# Fitting a nanobody to bacterial phosphoribosylaminoimidazole carboxylase

The surface covered by our nanobody was a patchwork of strands and loops on a bacterial phosphoribosylaminoimidazole carboxylase. It offered an exposed stretch of backbone, a cluster of charged side chains, and a nonpolar patch beside a proline-containing loop. Every structure and every verdict on binding here came from calculation, and none was measured.

The target sequence: MSEPGNLFTDLPTSLPEELVDVLAETESIRIERIVSTGQSSPADFWYDQDEHEFVVVLKGEAKLLFDDCEKPIHMKPGDFVNIQAHRKHRVESTSPNEPTVWLAVFYRDS

The starting nanobody: QVQLQESGGGLVQPGGSLRLSCAASGSTLSNATTGWYRQVPGKERELVATITSGRPKGFADSARGRFTISRGNAKNTVYLQMNNLKPEDTAVYYCWSWDYSWGPEYTWGQGTQVTVSS

A model of the two together, with the target as the first chain:
């Protein structure tokens, strides 16, 4: 039996970039913990992945901007989005006052 | 202790191609997130591309469609394939990477120069 994990343990207080931990991976699914400590996407940098991404904020907060939307989405703990493959998005901001913890599930059509 | 070494830079004419390599020693990049930054002296560095677990994550608009990022089969090298190079791509290219098992700070390479000039 596997021991239970906890996504809020060992959270760093300050990082130069997002911390990404791969929690599980198969050929069709990858599950990541992502920790932001106030980072945002650099100007003109966009995520554009050939995987779908279900992502939820578990702690902290963030603003997520899609290339096809004029306004960012404000994400608080419990908020999630399911991002279709190749839908360009970026992180406008994350909380400067506490770590923002995301759980992301990347998946592909079979 | 993990170390990163860039290679593959050089002088190339506009429209040409280069393939940069980021080789890890001391560990593999199997679960790491790896990225490429570039820096023109006197300017802020620009994030060019990122990859996690062999899957590309994102690109700068200036690189989209021209650059691809991949990981070698041995999972210890990440590549940046740069096609249709332009003078504005001239910069020092740095790879960076981190993984939770390496400790709390990311690892950088020393950089490789790319110069696009006729």
């Amino acid at each position: 039996m596997s021991e239970p994990g906890n996504l809020f343990t060992d959270l760093p207080t300050s990082l130069p970039e997002e911390l990404v931990d791969v929690l599980a991976e198969t050929e069709s699914i990858r599950i990541e913990r992502i920790v932001s400590t106030g980072q945002s996407s650099p100007a003109d940098f966009w995520y554009d992945q050939d995987e779908h991404e279900f992502v939820v904020v578990l702690k902290g907060e963030a603003k997520l901007l899609f290339d096809d939307c004029e306004k960012p989405i404000h994400m608080k703990p419990g908020d999630f989005v399911n991002i279709q493959a190749h839908r360009k998005h970026r992180v406008e901001s994350t909380s400067p006052n506490e770590p923002t913890v995301w759980l992301a599930v990347f998946y592909r059509d079979s | 202790q993990v170390q990163l070494q860039e290679s593959g830079g050089g002088l190339v004419q506009p429209g040409g191609s280069l393939r940069l390599s980021c080789a890890a020693s001391g560990s593999t990049l199997s679960n790491a997130t790896t990225g490429w930054y570039r820096q023109v002296p006197g300017k802020e560095r620009e994030l060019v591309a990122t990859i996690t677990s062999g899957r590309p994550k994102g690109f700068a608009d200036s690189a989209r469609g021209r650059f691809t990022i991949s990981r070698g089969n041995a999972k210890n090298t990440v590549y940046l394939q740069m096609n249709n190079l332009k003078p504005e791509d001239t910069a020092v290219y740095y790879c960076w990477s981190w993984d939770y098992s390496w400790g709390p700070e990311y690892t950088w390479g020393q950089g490789t120069q790319v110069t696009v000039s006729s």

Residues were numbered sequentially along each chain, without an antibody numbering scheme. In the starting model, the nanobody's CDR2 and adjoining framework made backbone hydrogen bonds with target D44, W46 and D48, while CDR3 lay over the loop around target P16 and E17. Each mutant was compared with the best design so far, which I will call the reference.

## 1. R55K

R55K, in CDR2, was predicted to be neutral. The arginine had formed a salt bridge with target E51 while lying close to the positive target residues R30 and R108. Lysine still touched R30 and E51, but that salt bridge disappeared, as did one between nanobody D61 and target K88. Neither bridge seemed decisive, and the starting design remained the reference.

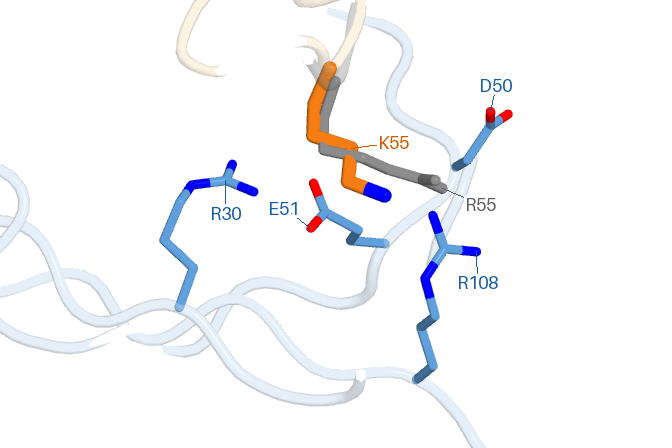
R55K is shown with the old side chain in gray, the new one in orange, and target R30, D50, E51 and R108 in blue. Throughout, dashed lines are the polar contacts of just the one model drawn; only those that persist from model to model count as bonds in the text.

## 2. T52H

T52H, also in CDR2, brought a predicted gain. Threonine had only grazed the target, whereas histidine rested against target V20. Elsewhere, nanobody Y100 reached target L19, and nanobody K57 lost both its salt bridge to target E32 and its proximity to the like charge of target R30. The larger side chain may have filled spare room over the valine. This mutant became the reference.

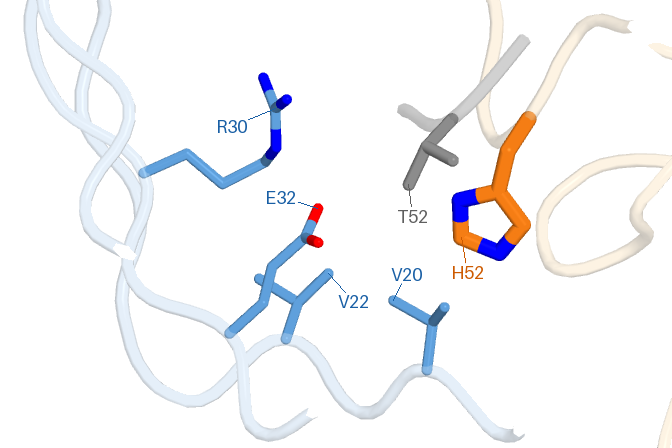
T52H is shown with target V20, V22, R30 and E32.

## 3. W98Y

Predicted affinity was lower with W98Y, in CDR3. Tryptophan had covered target L15, P16 and E17. Tyrosine kept the last two but let go of L15, and nanobody W96 lost contact with E17. Possibly the tyrosine hydroxyl was poorly suited to this partly nonpolar spot. The change was dropped.

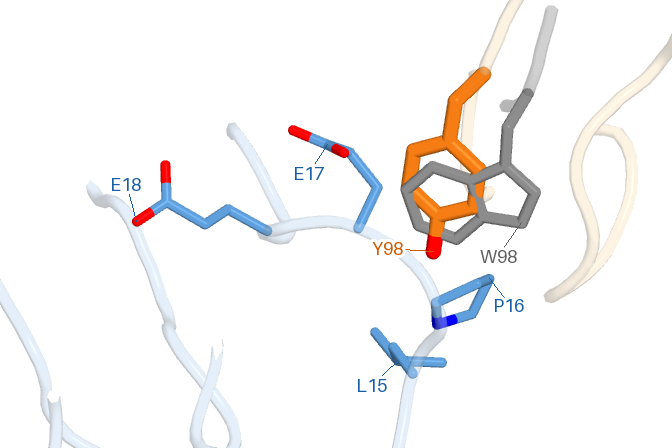
W98Y appears beside target L15, P16, E17 and E18.

## 4. G58F

G58F, in CDR2, was predicted to be severely deleterious. The glycine had made only glancing contact with target F45 through D48, but its nanobody neighbors, K57 and F59, both hydrogen-bonded to that stretch of backbone. The mutant could not be placed reliably, so there were no new contacts to interpret. A phenyl ring may simply have had no room between the chains.

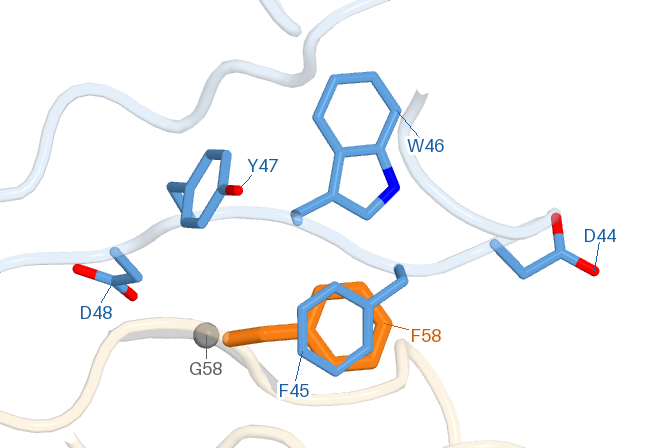
G58F is overlaid on the earlier design's pose, with target D44 through D48.

## 5. R55G

R55G produced a large predicted loss. In the current reference, the arginine formed salt bridges with target E25 and E51 and leaned on target R30. Glycine held no steady contact, and the nanobody shifted, pulling its H52 off target V20 and its K57 off target Y47. Since lysine had been tolerated, the position seemed to need a substantial side chain, though not necessarily arginine.

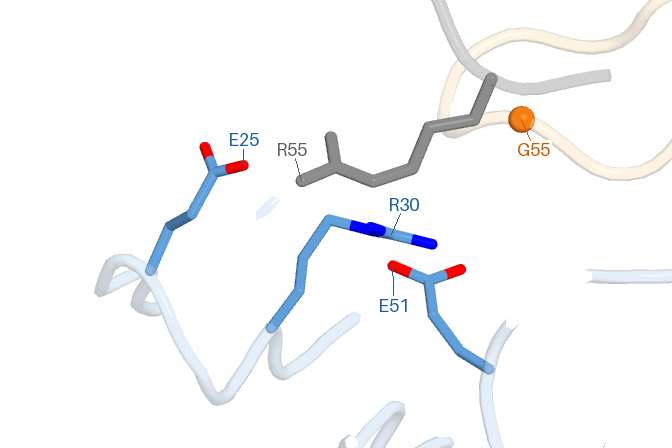
R55G is drawn with target E25, R30 and E51.

## 6. H52F

H52F was predicted to be harmless, but it offered no advantage. Phenylalanine kept the histidine's contact with target V20 and extended to target V22. Either ring apparently served over these valines, and a wider contact did not automatically make a better design. Histidine stayed in the reference.

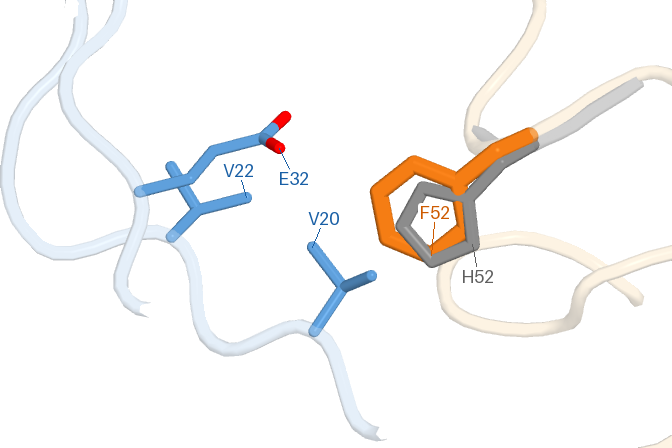
H52F appears with target V20, V22 and E32.

## 7. W98I

With W98I, predicted affinity was about the same. Isoleucine touched target P16 and E17 but, like tyrosine, missed target L15. This time nanobody Y100 gained contact with P16 and a hydrogen bond to the backbone of E17, which may have compensated. An aromatic ring was evidently not required here, although the reference kept its tryptophan.

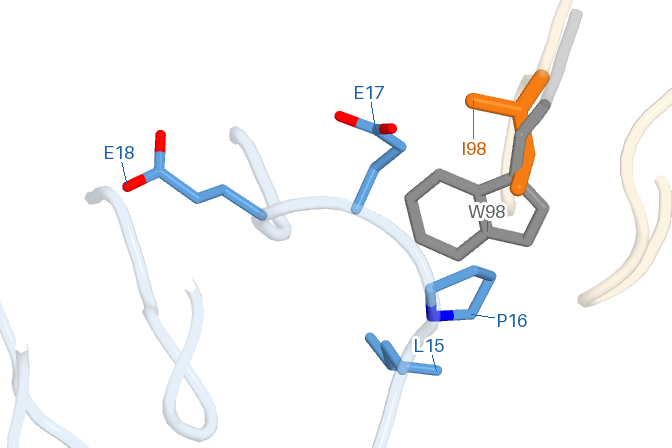
W98I is shown against target L15, P16, E17 and E18.

## 8. K57W

K57W, in CDR2, was strongly disfavored by the calculation. Lysine had lain along target Y47 while its backbone hydrogen-bonded to that of target D48. Tryptophan kept Y47 and added target V20, but the backbone bond was gone. Accommodating the bulky ring probably disturbed the pairing of the chains, at a cost the added nonpolar contact could not repay.

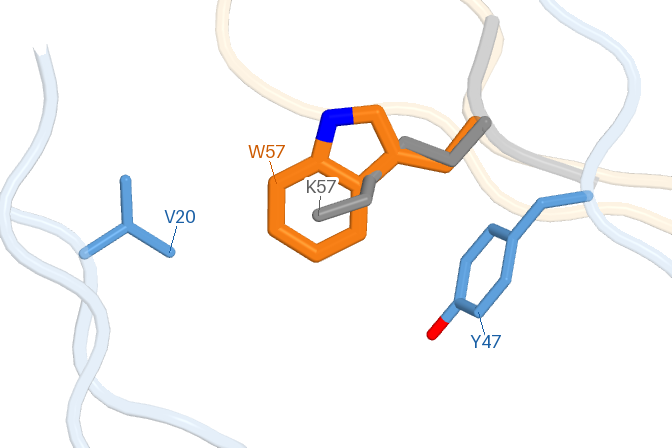
K57W is drawn beside target V20 and Y47.

## 9. T33G

T33G, in CDR1, was predicted to be harmful. Threonine had only brushed target E17, and glycine had no lasting contact at all. Nanobody K57 also came near the like charge of target R30. These small differences did not clearly explain the result, although glycine may have loosened the local structure. Threonine was retained.

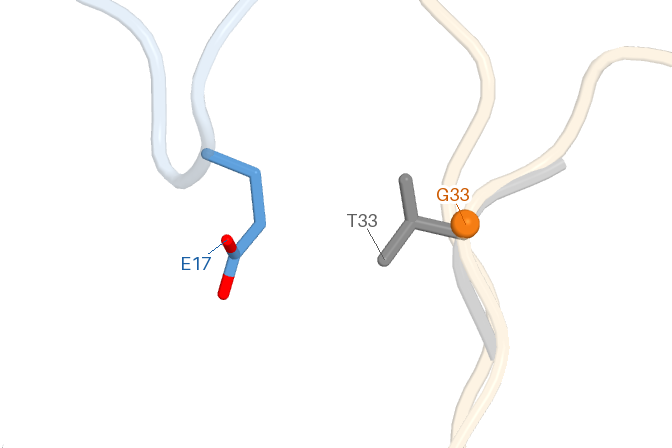
T33G is shown with target E17.

## 10. W98F

W98F was predicted to be beneficial. Phenylalanine covered target L15, P16 and E17, just as tryptophan had, and nanobody R55 regained close contact with target E51. Unlike tyrosine and isoleucine, it preserved the contact with L15. Its only difference from tyrosine was the missing hydroxyl, which suggested that a compact, wholly nonpolar ring suited this loop. The reference now carried T52H+W98F.

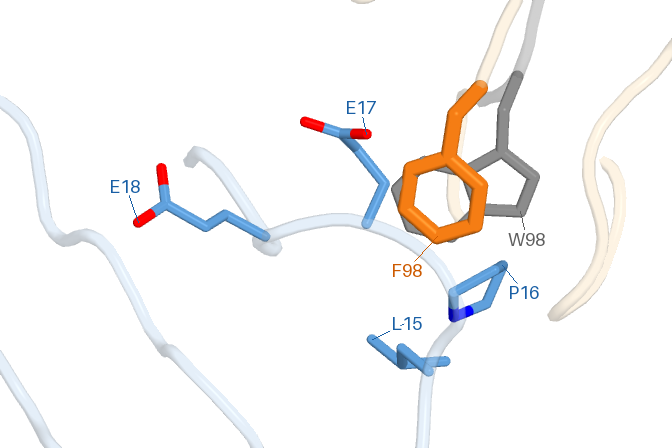
W98F appears against target L15, P16, E17 and E18.

## 11. G58D

Predicted affinity was far lower for G58D. Where glycine had sat lightly against target F45 through D48, aspartate yielded no dependable model of the complex. It was smaller than phenylalanine, but could still have crowded the paired backbones, with the added cost of burying a charge near target D48.

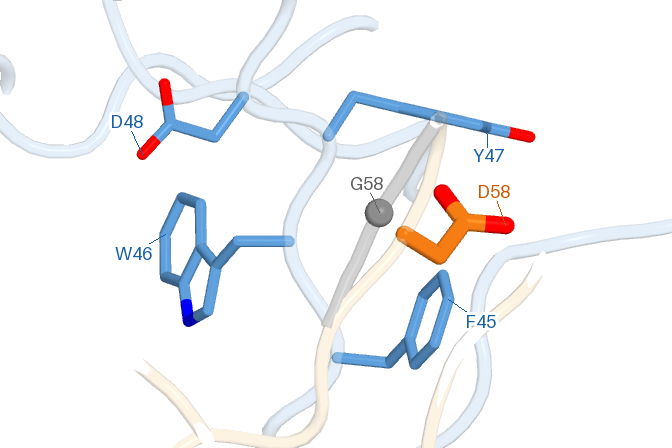
G58D is superimposed on the earlier design's pose, with target F45, W46, Y47 and D48.

## 12. Y100L

Y100L, in CDR3, left predicted affinity essentially unchanged. Tyrosine had touched target L15 and L19, while leucine reached only L19. The ring and its hydroxyl therefore looked dispensable, perhaps because nanobody F98 already covered L15. The change was not carried forward.

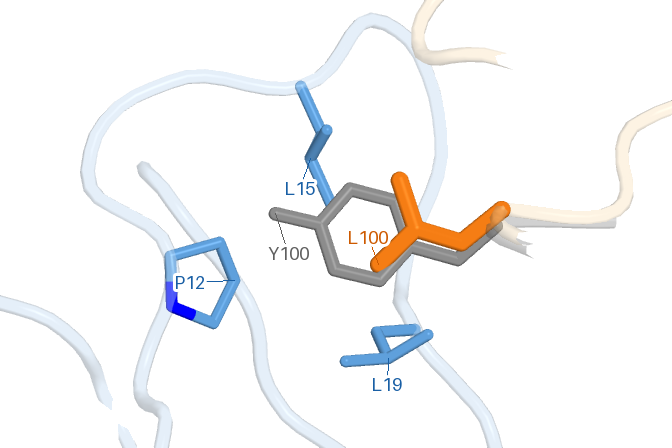
Y100L is drawn with target P12, L15 and L19.

## 13. G58A

G58A was predicted to be very harmful. Alanine added just a methyl group where glycine had faced target F45 through D48, yet no trustworthy binding arrangement emerged. Neither a large ring nor a charge was thus needed to cause trouble. Either the space admitted no side chain, or the backbone needed a shape that only glycine readily adopts.

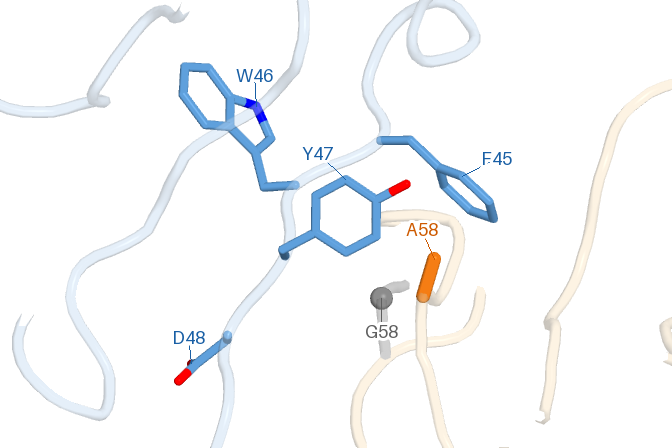
G58A is shown beside target F45, W46, Y47 and D48.

## 14. P56G

A large predicted loss followed P56G, in CDR2. Proline and glycine each only skimmed target Q49, so the explanation seemed to lie with the neighbors. Nanobody H52, R55 and K57 lost their close contacts with target V20, E51 and Y47, respectively. Proline's rigid ring had plausibly held the loop in a shape that presented those side chains.

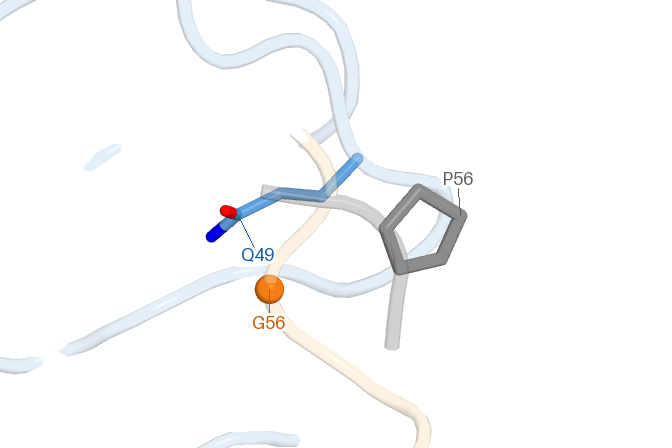
P56G is shown near target Q49, with the old binder laid onto the new pose.

## 15. G58Y

The calculation heavily disfavored G58Y. As with the other replacements of this glycine, the mutant found no reliable placement on the target. Small, acidic and aromatic side chains had now all fared alike opposite target F45 through D48, strengthening the inference that glycine mattered for its lack of a side chain.

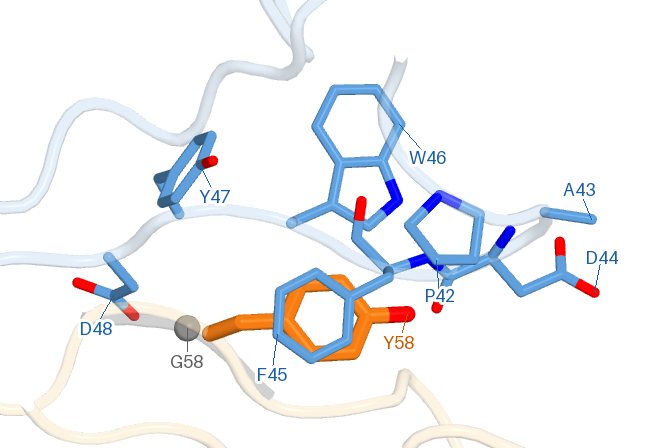
G58Y is laid onto the earlier design's pose, alongside target P42 through D48.

## 16. R55Y

Predicted affinity was higher with R55Y. Arginine had made salt bridges with target E25 and E51, but had also placed a positive charge beside target R30. Tyrosine hydrogen-bonded to E25 and still lay against R30 and E51. A neutral ring with a polar tip probably suited this mixed cluster by preserving contact without the repulsion. The reference became T52H+R55Y+W98F.

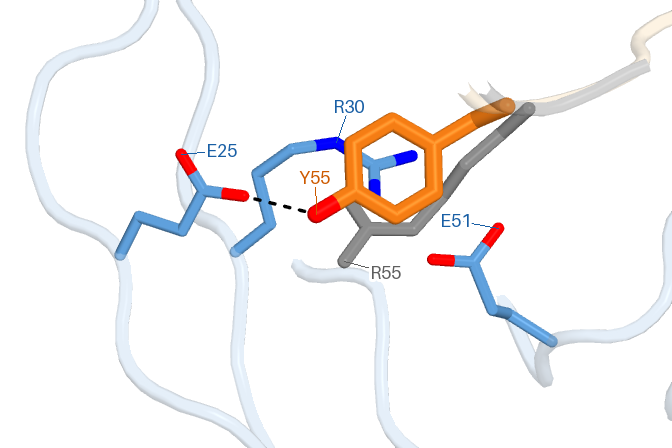
R55Y appears among target E25, R30 and E51.

## 17. Y106T

Y106T, in CDR3, was predicted to be neutral. Tyrosine had rested on target P16 and E17, hydrogen-bonding to E17 and to the backbone of P16. Threonine scarcely reached either residue. The contacts did not explain why giving up so much cost so little, and the reference kept tyrosine.

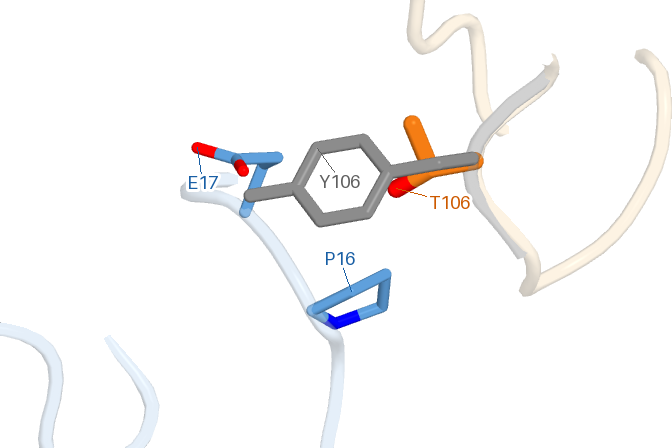
Y106T is drawn next to target P16 and E17.

## 18. P56Y

P56Y was predicted to be strongly deleterious. Proline had hardly met the target, whereas tyrosine pressed against target Y47, Q49 and F106, and nanobody K57 gained a salt bridge with target D50. However, nanobody Y55 lost its hydrogen bond to target E25 and traded target R30 for R108. As with glycine here, removing proline seemed to rearrange the loop, and the new contacts did not make up for it.

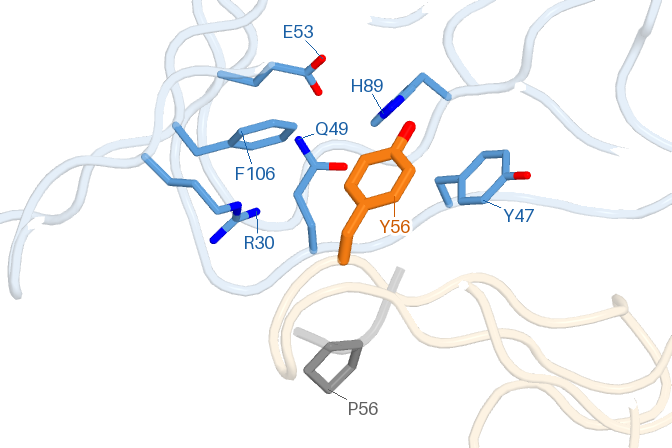
P56Y is shown with target R30, Y47, Q49, E53, H89 and F106.

## 19. Y55S

Y55S gave a predicted loss. Serine hydrogen-bonded to target R30 and E51, but gave up the ring's broad contact with them and the bond to target E25. Nanobody K57 also lost a hydrogen bond to target Q49. A neutral hydroxyl alone was apparently insufficient, pointing to the value of tyrosine's reach and surface. The reference stood.

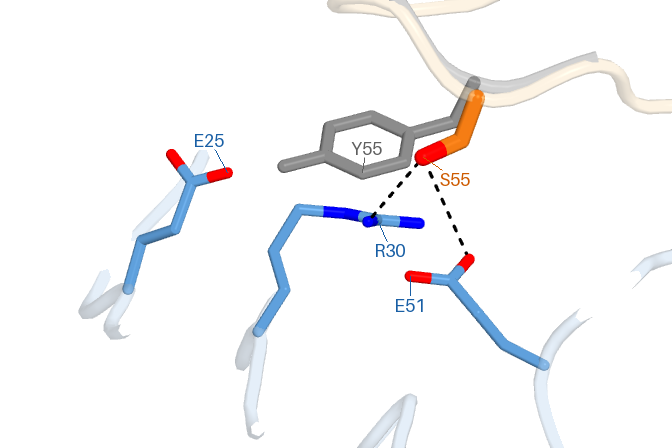
Y55S appears with target E25, R30 and E51.

## What this target wanted from a binder

The best design overall was T52H+R55Y+W98F, with a predicted affinity far higher than that of the starting nanobody.

Its sequence: QVQLQESGGGLVQPGGSLRLSCAASGSTLSNATTGWYRQVPGKERELVATIHSGYPKGFADSARGRFTISRGNAKNTVYLQMNNLKPEDTAVYYCWSFDYSWGPEYTWGQGTQVTVSS

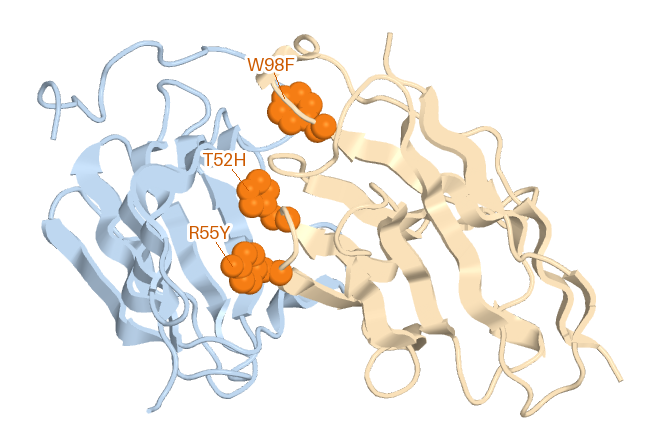
The whole final complex is shown with the target in pale blue, the binder in pale orange, and the side chains that differ from the start as orange spheres.

The predictions favored a binder that preserved the backbone pairing of its K57, F59 and D61 with target D48, W46 and D44. Within that nanobody segment, they favored glycine at 58 and proline at 56, even though neither made much contact itself.

Around that core, they favored a ring at nanobody position 52 over target V20, with histidine and phenylalanine about equal. Position 55 did best with tyrosine, a long, neutral, hydrogen-bonding side chain among target E25, R30 and E51. Position 98 did best with phenylalanine across target L15, P16 and E17. Nanobody positions 100 and 106 were more forgiving, each accepting the smaller residue tried.

The changes to avoid in the binder, by these predictions, were a side chain at 58, loss of proline at 56, tryptophan at 57, very small residues at 55, tyrosine at 98 and glycine at 33. Extra contacts were no guarantee of a predicted gain, especially when they appeared to come at the expense of CDR2's shape.